Nanobody mutations against a bacterial ArsR-type protein

The binder covers a patch of helix, loop and a short stretch of strand on a bacterial HTH arsR-type domain-containing protein. The patch is rich in acidic side chains, mixed with a lysine and several nonpolar residues. Every structure and binding outcome described here comes from computation, and nothing has been measured.

Target sequence: MVNYQTAVLDRTFAALADPTRRALLARLDEEEGLTVSELARPFPVSLPAIMKHLDVLSDAGLIERTKTGRTVTCQLKAAPMEQAMNWLARYERYWTEQLDRLAAFLEEDSWQANPASPSSGASKRRRRSSSRPGRSRKK

Starting nanobody sequence: QVQLVESGGGLVQAGGSLRLSCAASGSTSFYLREGWYRQAPGKQRELVAAIGLFGALKYADSVKGRFTLSRDNAKNTVYLQMNSLKPEDTAVYYCNVKDDEEYWGQGTQVTVSS

Predicted complex (target, then binder):
Amino acid sequence: MVNYQTAVLDRTFAALADPTRRALLARLDEEEGLTVSELARPFPVSLPAIMKHLDVLSDAGLIERTKTGRTVTCQLKAAPMEQAMNWLARYERYWTEQLDRLAAFLEEDSWQANPASPSSGASKRRRRSSSRPGRSRKK
Amino acid sequence: QVQLVESGGGLVQAGGSLRLSCAASGSTSFYLREGWYRQAPGKQRELVAAIGLFGALKYADSVKGRFTLSRDNAKNTVYLQMNSLKPEDTAVYYCNVKDDEEYWGQGTQVTVSS
């Protein structure tokens, strides 16, 4: 399970790491159901080059192509983008929680946790520590 | 499954303003499209304003410059600020949200009297 989600994330980030592919996604965000020809029209690259980009986006699951008669239309798929954003959001929540803990600690006069606390030395800082007081060692 | 709660409709004089809101609740806050459609009596439902997955904004020509769509990500709510309202804006306004499925609100009546 974890390996599958990592593979999906890898494909998503790799697909997003190209300015032409990001511009293709933005255009599909602006107008639903564009044909490949319509989608490609404003780009200064060949249609075969656009189609290779669309293959990368489709392989990442970021778009789906649907054939109706002779026309092929493209539409966005949200799921890989949601997975990528959820992964990024874990880092945001982590740092927000660390800052909230620091704020709560500074507002309470009982920053000394009981000795059973699992982070007794904690982090590069602390020690009393380790953290901020460390820089007071300069003489 | 997404549930949509609309508010802010009502009766207003021409030239007035209203703000519609649509709060979405469900398993995701990540949508391909969020926005508003409207349907006047005897007419087909038409797009008013929408915002896409990457933030692209789309407005009907008849409302450009008068209506503004915005989103509060923390509340999972979209707003439609409607200014300089005209009698032809009278309609039932529907919140619309799409991921793999498409969801509609129950509709809220906006009536603009001259």

Residues are numbered sequentially along each chain, without an antibody numbering scheme. All mutations are in the binder, whose binding loops are CDR1, CDR2 and CDR3. Each variant is built on and compared with the reference, meaning the best design so far, which at first is the starting nanobody.

1. Q: Binder Leu32 in CDR1 rests against target Leu76, Lys77 and Ala78. Binder Phe54 in CDR2 lies against target Leu25, Asp29, Leu76 and Met81, with a backbone hydrogen bond to that aspartate. How is predicted binding affected by Leu32→Trp with Phe54→Ala? A: Negatively, and by a large margin. The variant cannot be placed reliably on the target, so its contacts are unknown. Tryptophan may crowd one site while alanine leaves a gap at the other, but the two effects cannot be separated.

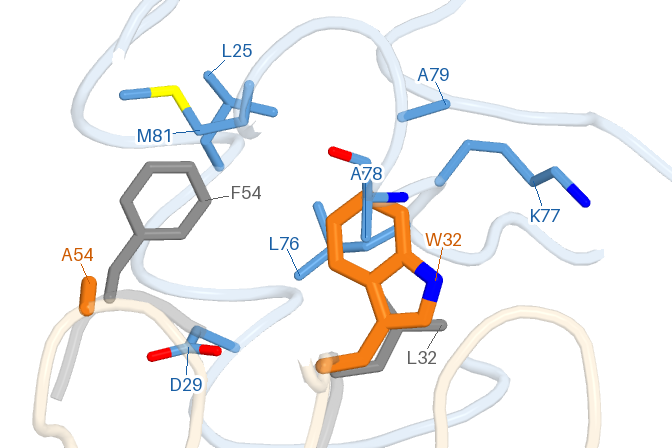
Leu32→Trp and Phe54→Ala are overlaid on the earlier pose, with old side chains in gray, new ones in orange, and target residues, including Leu25, Leu76, Lys77 and Met81, in blue. Each close-up shows one of several predicted models, with close polar atoms joined by dashes; the text goes by what most predictions agree on, which may be fewer bonds.

2. Q: Binder Leu53 in CDR2 touches target Ala78, and its backbone hydrogen-bonds to target Asp29. Were the binder to carry Leu53→His, how would it fare against the target? A: Likely worse than the reference, so leucine stays. No dependable binding arrangement emerges. A polar imidazole ring may be a poorer neighbor than leucine for the methyl group of target Ala78.

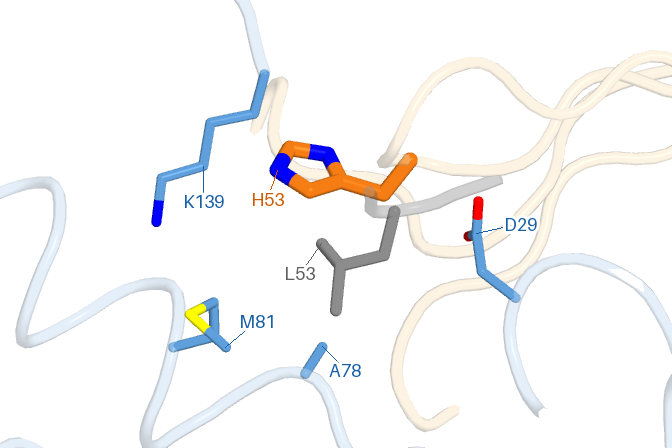
Leu53→His is shown with target Asp29, Ala78, Met81 and Lys139.

3. Q: Binder Ala56 in CDR2 sits against target Asp29 and Glu30 and makes a backbone hydrogen bond to the former. Does Ala56→Asp leave the predicted affinity intact? A: No, predicted affinity drops sharply, and the binder's position becomes uncertain. The probable cause is repulsion, since the mutation brings a negative charge to a spot that touches acidic target residues.

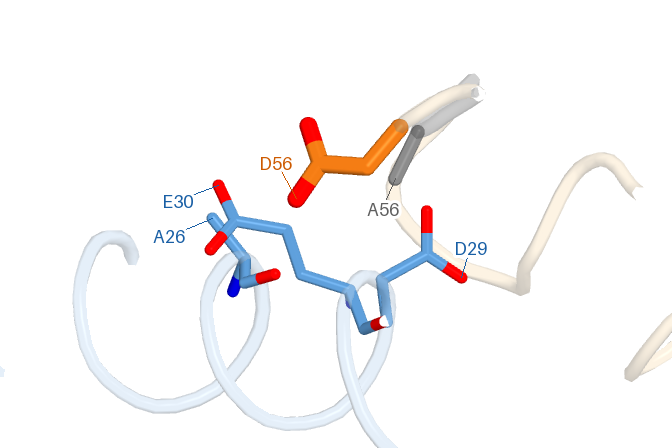
Ala56→Asp is overlaid on the earlier pose beside target Ala26, Asp29 and Glu30.

4. Q: Binder Ser29 in CDR1 has no consistent contact with the target. What is the predicted consequence of Ser29→Thr for target engagement? A: Probably no real change in engagement, and the reference keeps serine. The threonine only grazes target Glu82. It retains the hydroxyl group, and its extra methyl apparently finds little to touch or disturb.

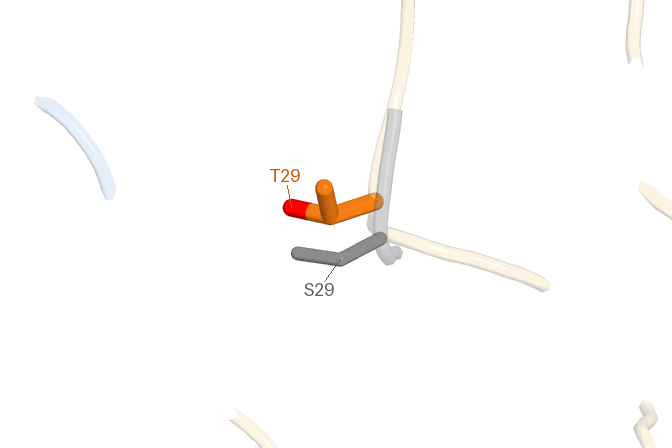
Ser29→Thr is shown with no target residue near enough to be drawn.

5. Q: Binder Phe54 holds its ring against target Leu25, Asp29, Leu76 and Met81. How would Phe54→Asn alone change the interaction with the target? A: It is predicted to weaken it greatly, leaving no trustworthy model of the complex. Asparagine could in principle make the same backbone hydrogen bond, so the loss likely comes from putting a short, polar side chain on a largely nonpolar surface.

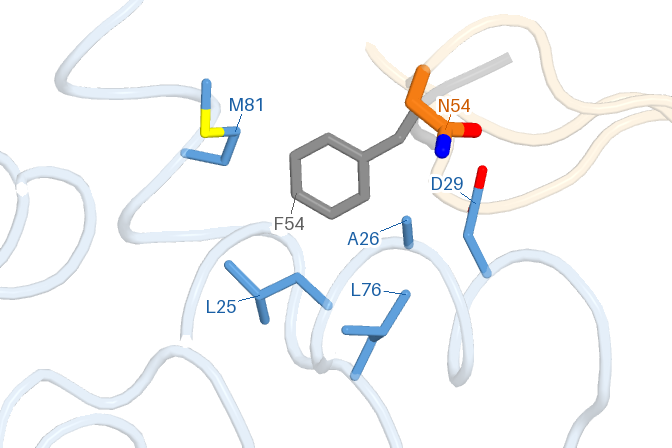
Phe54→Asn is overlaid on the earlier pose among target Leu25, Asp29, Leu76 and Met81.

6. Q: Binder Phe30 in CDR1 leans on target Glu82 and Met85, both in a helix. How is predicted binding affected by Phe30→Leu? A: Positively, and this variant becomes the reference. The leucine keeps those contacts and also reaches target Met81. A smaller, branched side chain probably settles among the methionines more readily than a flat ring does.

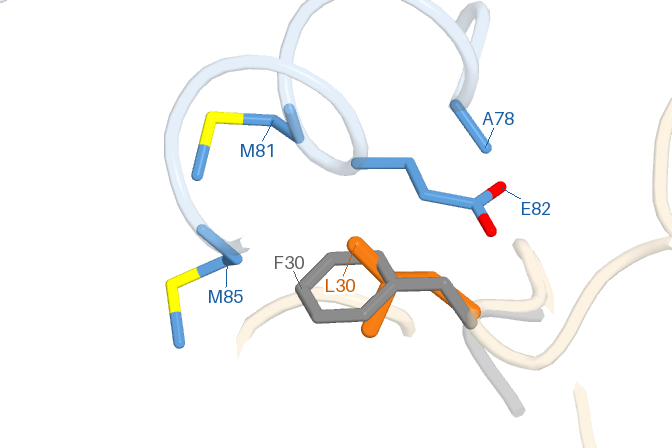
Phe30→Leu is shown with target Ala78, Met81, Glu82 and Met85.

7. Q: Binder Gly55 in CDR2 makes a backbone hydrogen bond to target Asp29, and binder Asp100 in CDR3 forms a salt bridge with target Lys77. Were the binder to carry Gly55→Gln and Asp100→Arg, how would it fare? A: Likely worse than the reference. The glutamine preserves the backbone bond, but the arginine finds no lasting partner. Reversing the charge opposite a lysine is the more obvious explanation, although a cost from replacing glycine cannot be excluded.

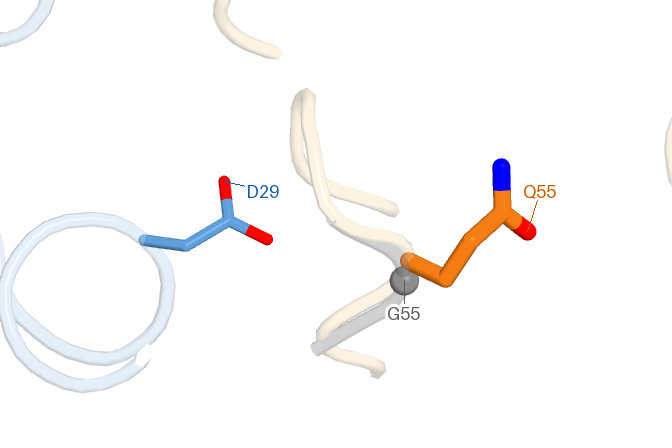
Gly55→Gln is shown beside target Asp29.

8. Q: In the current reference, the backbone of binder Ser29 hydrogen-bonds to target Glu82, while binder Ala56 still lies against target Asp29 and Glu30. Do Ser29→Leu and Ala56→Gly leave the predicted affinity intact? A: No, it is expected to fall steeply. The modelled complex is too uncertain for contacts to be read. Leucine may be too bulky for its place in CDR1, and glycine removes a contacting methyl group and may loosen CDR2. Either or both could be responsible.

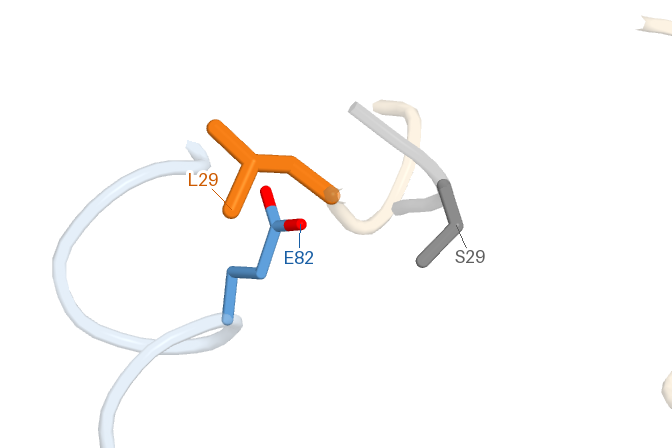
Ser29→Leu is overlaid on the earlier pose next to target Glu82.

9. Q: In CDR1, binder Thr28 only brushes target Glu82, and binder Glu34 makes no regular target contact. What is the predicted consequence of Thr28→Arg with Glu34→Met for target engagement? A: Probably stronger engagement, and both mutations pass into the new reference. The arginine forms a salt bridge with target Glu82, while the methionine has no consistent partner on the target. The new charge pair is a plausible reason, but removing a negative charge from a binder facing an acidic surface could also help.

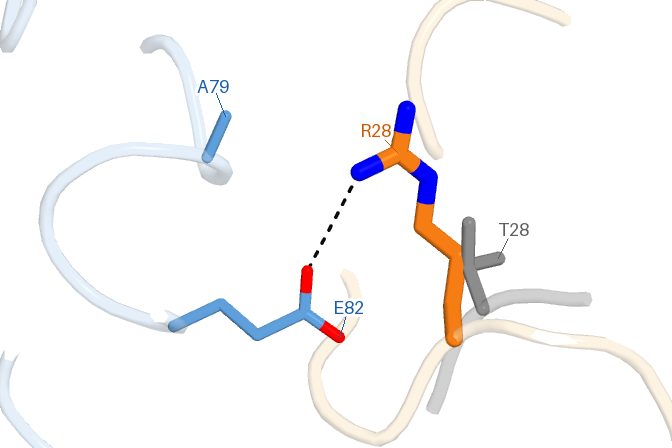
Thr28→Arg is shown near target Ala79 and Glu82, with the old binder overlaid on the new pose.

10. Q: Binder Ser29 now hydrogen-bonds to target Glu82 and Asn86. In CDR2, binder Gly52 skims target Asp29, and binder Phe54 covers target Leu25, Asp29, Leu76 and Met81. How would Ser29→Thr, Gly52→His and Phe54→Met together change the interaction? A: They are predicted to weaken it severely, and the reference stands. With no credible bound arrangement, there are no contacts to explain the loss or to assign it to one mutation.

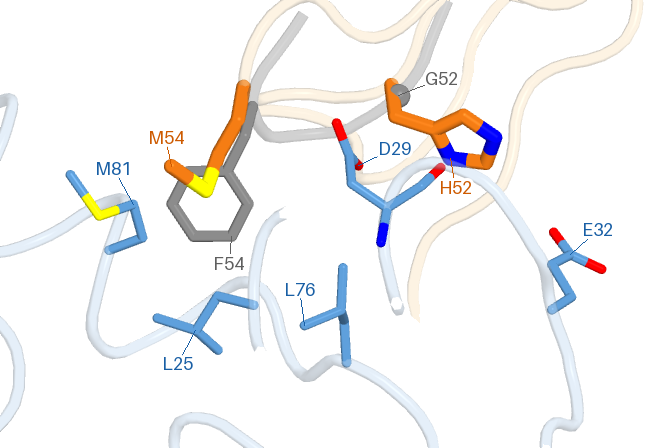
Gly52→His and Phe54→Met are overlaid on the earlier pose with target Leu25, Asp29, Glu32, Leu76 and Met81.

11. Q: Binder Arg28 and Asp100 form salt bridges with target Glu82 and Lys77, respectively, and binder Phe54 occupies its site by target Leu25, Leu76 and Met81. How is predicted binding affected by Arg28→Ser, Phe54→Leu and Asp100→Glu? A: Very negatively. Both salt bridges vanish, and the leucine keeps contact with target Asp29, Leu76 and Met81 but misses target Leu25. The whole binder shifts, so that its Ser29, Leu30 and Leu32 lose contacts while its Tyr31 and Arg33 gain others. The lost charge pairs probably contribute, though no mutation is isolated. Glutamate's failure to hold the bridge hints that geometry matters as well as charge.

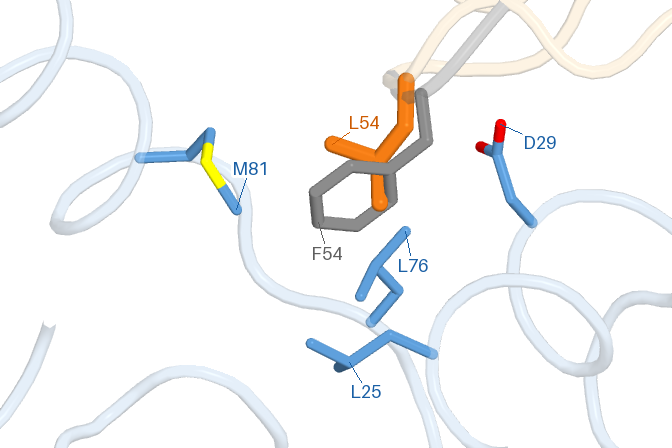
Phe54→Leu is shown with target Leu25, Asp29, Leu76 and Met81.

12. Q: Binder Ser29 hydrogen-bonds to target Glu82 and Asn86, whereas binder Asp99 in CDR3 has no stable target contact. Were the binder to carry Ser29→Thr and Asp99→Thr, how would it fare? A: Likely on par with the reference, which is retained. Binder Thr29 makes the same hydrogen bonds, presumably because it too has a hydroxyl, and binder Thr99 just reaches target Ala78. Gains and losses of contact elsewhere appear to balance.

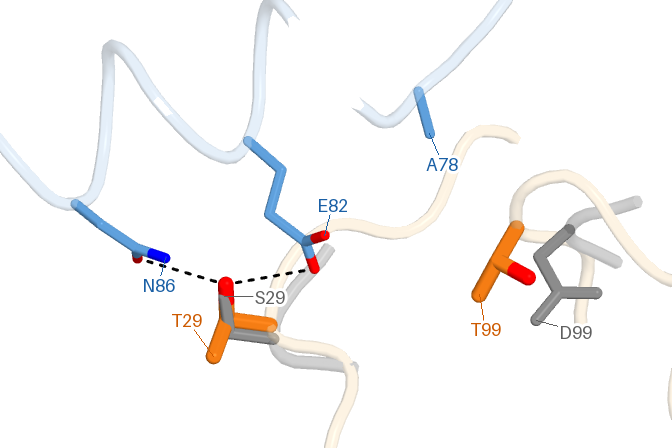
Ser29→Thr and Asp99→Thr are shown with target Ala78, Glu82 and Asn86.

13. Q: Binder Ser29 bonds to target Glu82 and Asn86, binder Leu32 rests on target Leu76, Lys77 and Ala78, and binder Asp100 pairs with that lysine. Do Ser29→Pro, Leu32→Phe and Asp100→Asn leave the predicted affinity intact? A: No, computed affinity drops a great deal. The proline touches target Glu82 without hydrogen bonding, the phenylalanine lies on target Gln75 and Leu76, and the asparagine scarcely meets target Lys77. Binder Arg33 gains a bond to the backbone of target Asp29. Proline lacks both a hydroxyl and a backbone NH, asparagine lacks a charge, and phenylalanine is bulkier than leucine, so each may share in the loss.

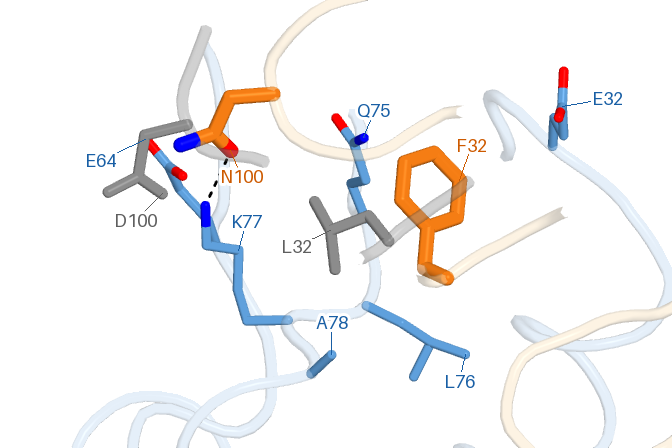
Leu32→Phe and Asp100→Asn are shown with target residues including Gln75, Leu76, Lys77 and Ala78.

14. Q: Binder Ser29 still bonds to target Glu82 and Asn86, and binder Phe54 still contacts target Leu25, Asp29, Leu76 and Met81. How would Ser29→Thr with Phe54→Met change the interaction? A: It is predicted to change very little, and neither mutation is adopted here. The threonine preserves the hydrogen bonds. The methionine lies against target Leu25, Ala26 and Asp29 and keeps the backbone bond, suggesting that a long nonpolar chain can stand in for the ring. Variant 10 differs only by Gly52→His, so histidine appears costly in that combination.

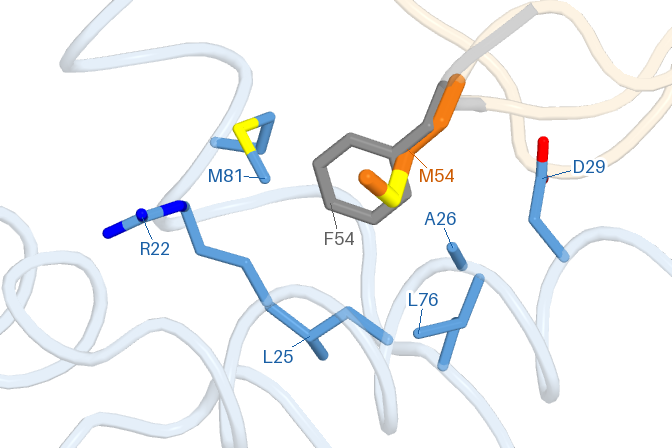
Phe54→Met is shown with target residues including Leu25, Ala26, Asp29, Leu76 and Met81.

15. Q: Binder Gly52 lightly touches target Asp29, binder Phe54 meets target Leu25, Asp29, Leu76 and Met81, and binder Asp99 has no regular target partner. What is the predicted consequence of Gly52→His, Phe54→Met and Asp99→Thr for target engagement? A: Probably stronger engagement, making this the new reference. The histidine lies against target Asp29 and Glu32 and hydrogen-bonds to the aspartate's backbone. The methionine keeps its contact and backbone bond with target Asp29, and the threonine grazes target Ala78. Elsewhere, binder Leu30 and Lys58 gain contacts, while binder Leu32, Leu53 and Gly55 lose some. Histidine may fill space that glycine leaves empty, and shedding an acidic residue may suit this surface, but no single mutation can be credited. Variant 10 has the same CDR2 mutations, and the contacts do not explain its opposite outcome.

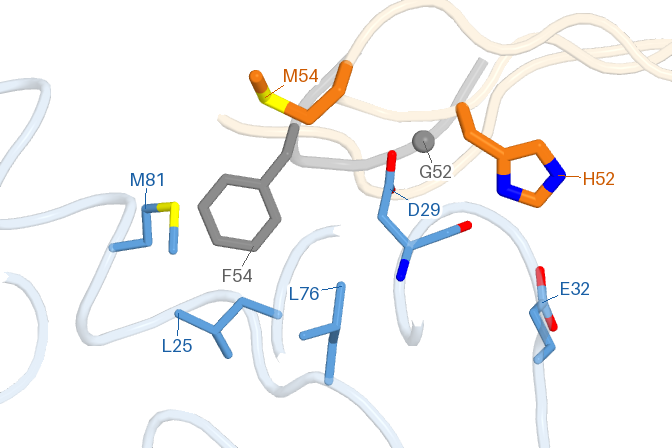
Gly52→His and Phe54→Met are shown with target Leu25, Asp29, Glu32, Leu76 and Met81.

The best design overall is variant 15, which carries Thr28→Arg, Phe30→Leu, Glu34→Met, Gly52→His, Phe54→Met and Asp99→Thr. It is predicted to bind far better than the starting nanobody, with moderate confidence in the modelled interface.

Final sequence: QVQLVESGGGLVQAGGSLRLSCAASGSRSLYLRMGWYRQAPGKQRELVAAIHLMGALKYADSVKGRFTLSRDNAKNTVYLQMNSLKPEDTAVYYCNVKTDEEYWGQGTQVTVSS

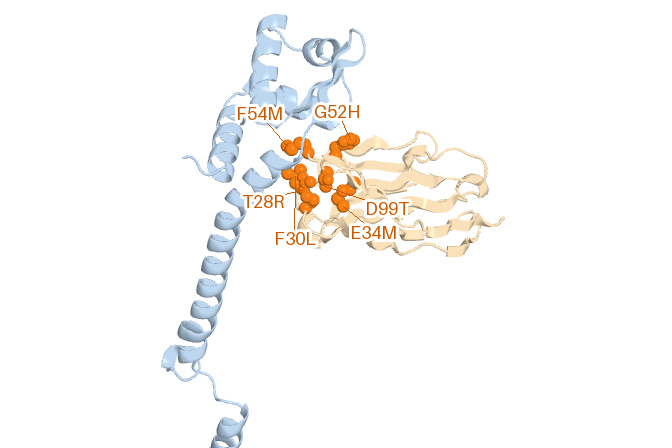
The whole final complex is shown with the target in pale blue, the binder in pale orange, and side chains that differ from the start as orange spheres.

In CDR1, the predictions favor side chains that complement the target helix bearing Glu82. These are an arginine at binder position 28 to pair with that glutamate, serine or threonine at 29 to hydrogen-bond with it and target Asn86, and leucine at 30 against target Met81 and Met85. Of the mutations kept, only Phe30→Leu is tested alone. Leucine is also retained at binder position 32, against target Leu76 and Ala78.

In CDR2, they favor a loop whose backbone hydrogen-bonds to target Asp29, with leucine at binder position 53, phenylalanine or methionine at 54, and alanine at 56. Histidine at binder position 52 can add contacts, but its value depends on the accompanying mutations. Salt bridges complete the final model, linking binder Asp100 to target Lys77, binder Arg33 and Lys98 to target Glu32, and binder Lys58 to target Glu31.

The predictions argue most directly against a negative charge at binder position 56, a short polar residue at 54, and histidine at 53. With less certainty, because these mutations come only in combinations, they also discourage aromatic rings at binder position 32, leucine or proline at 29, glycine at 56, and replacing the aspartate at 100.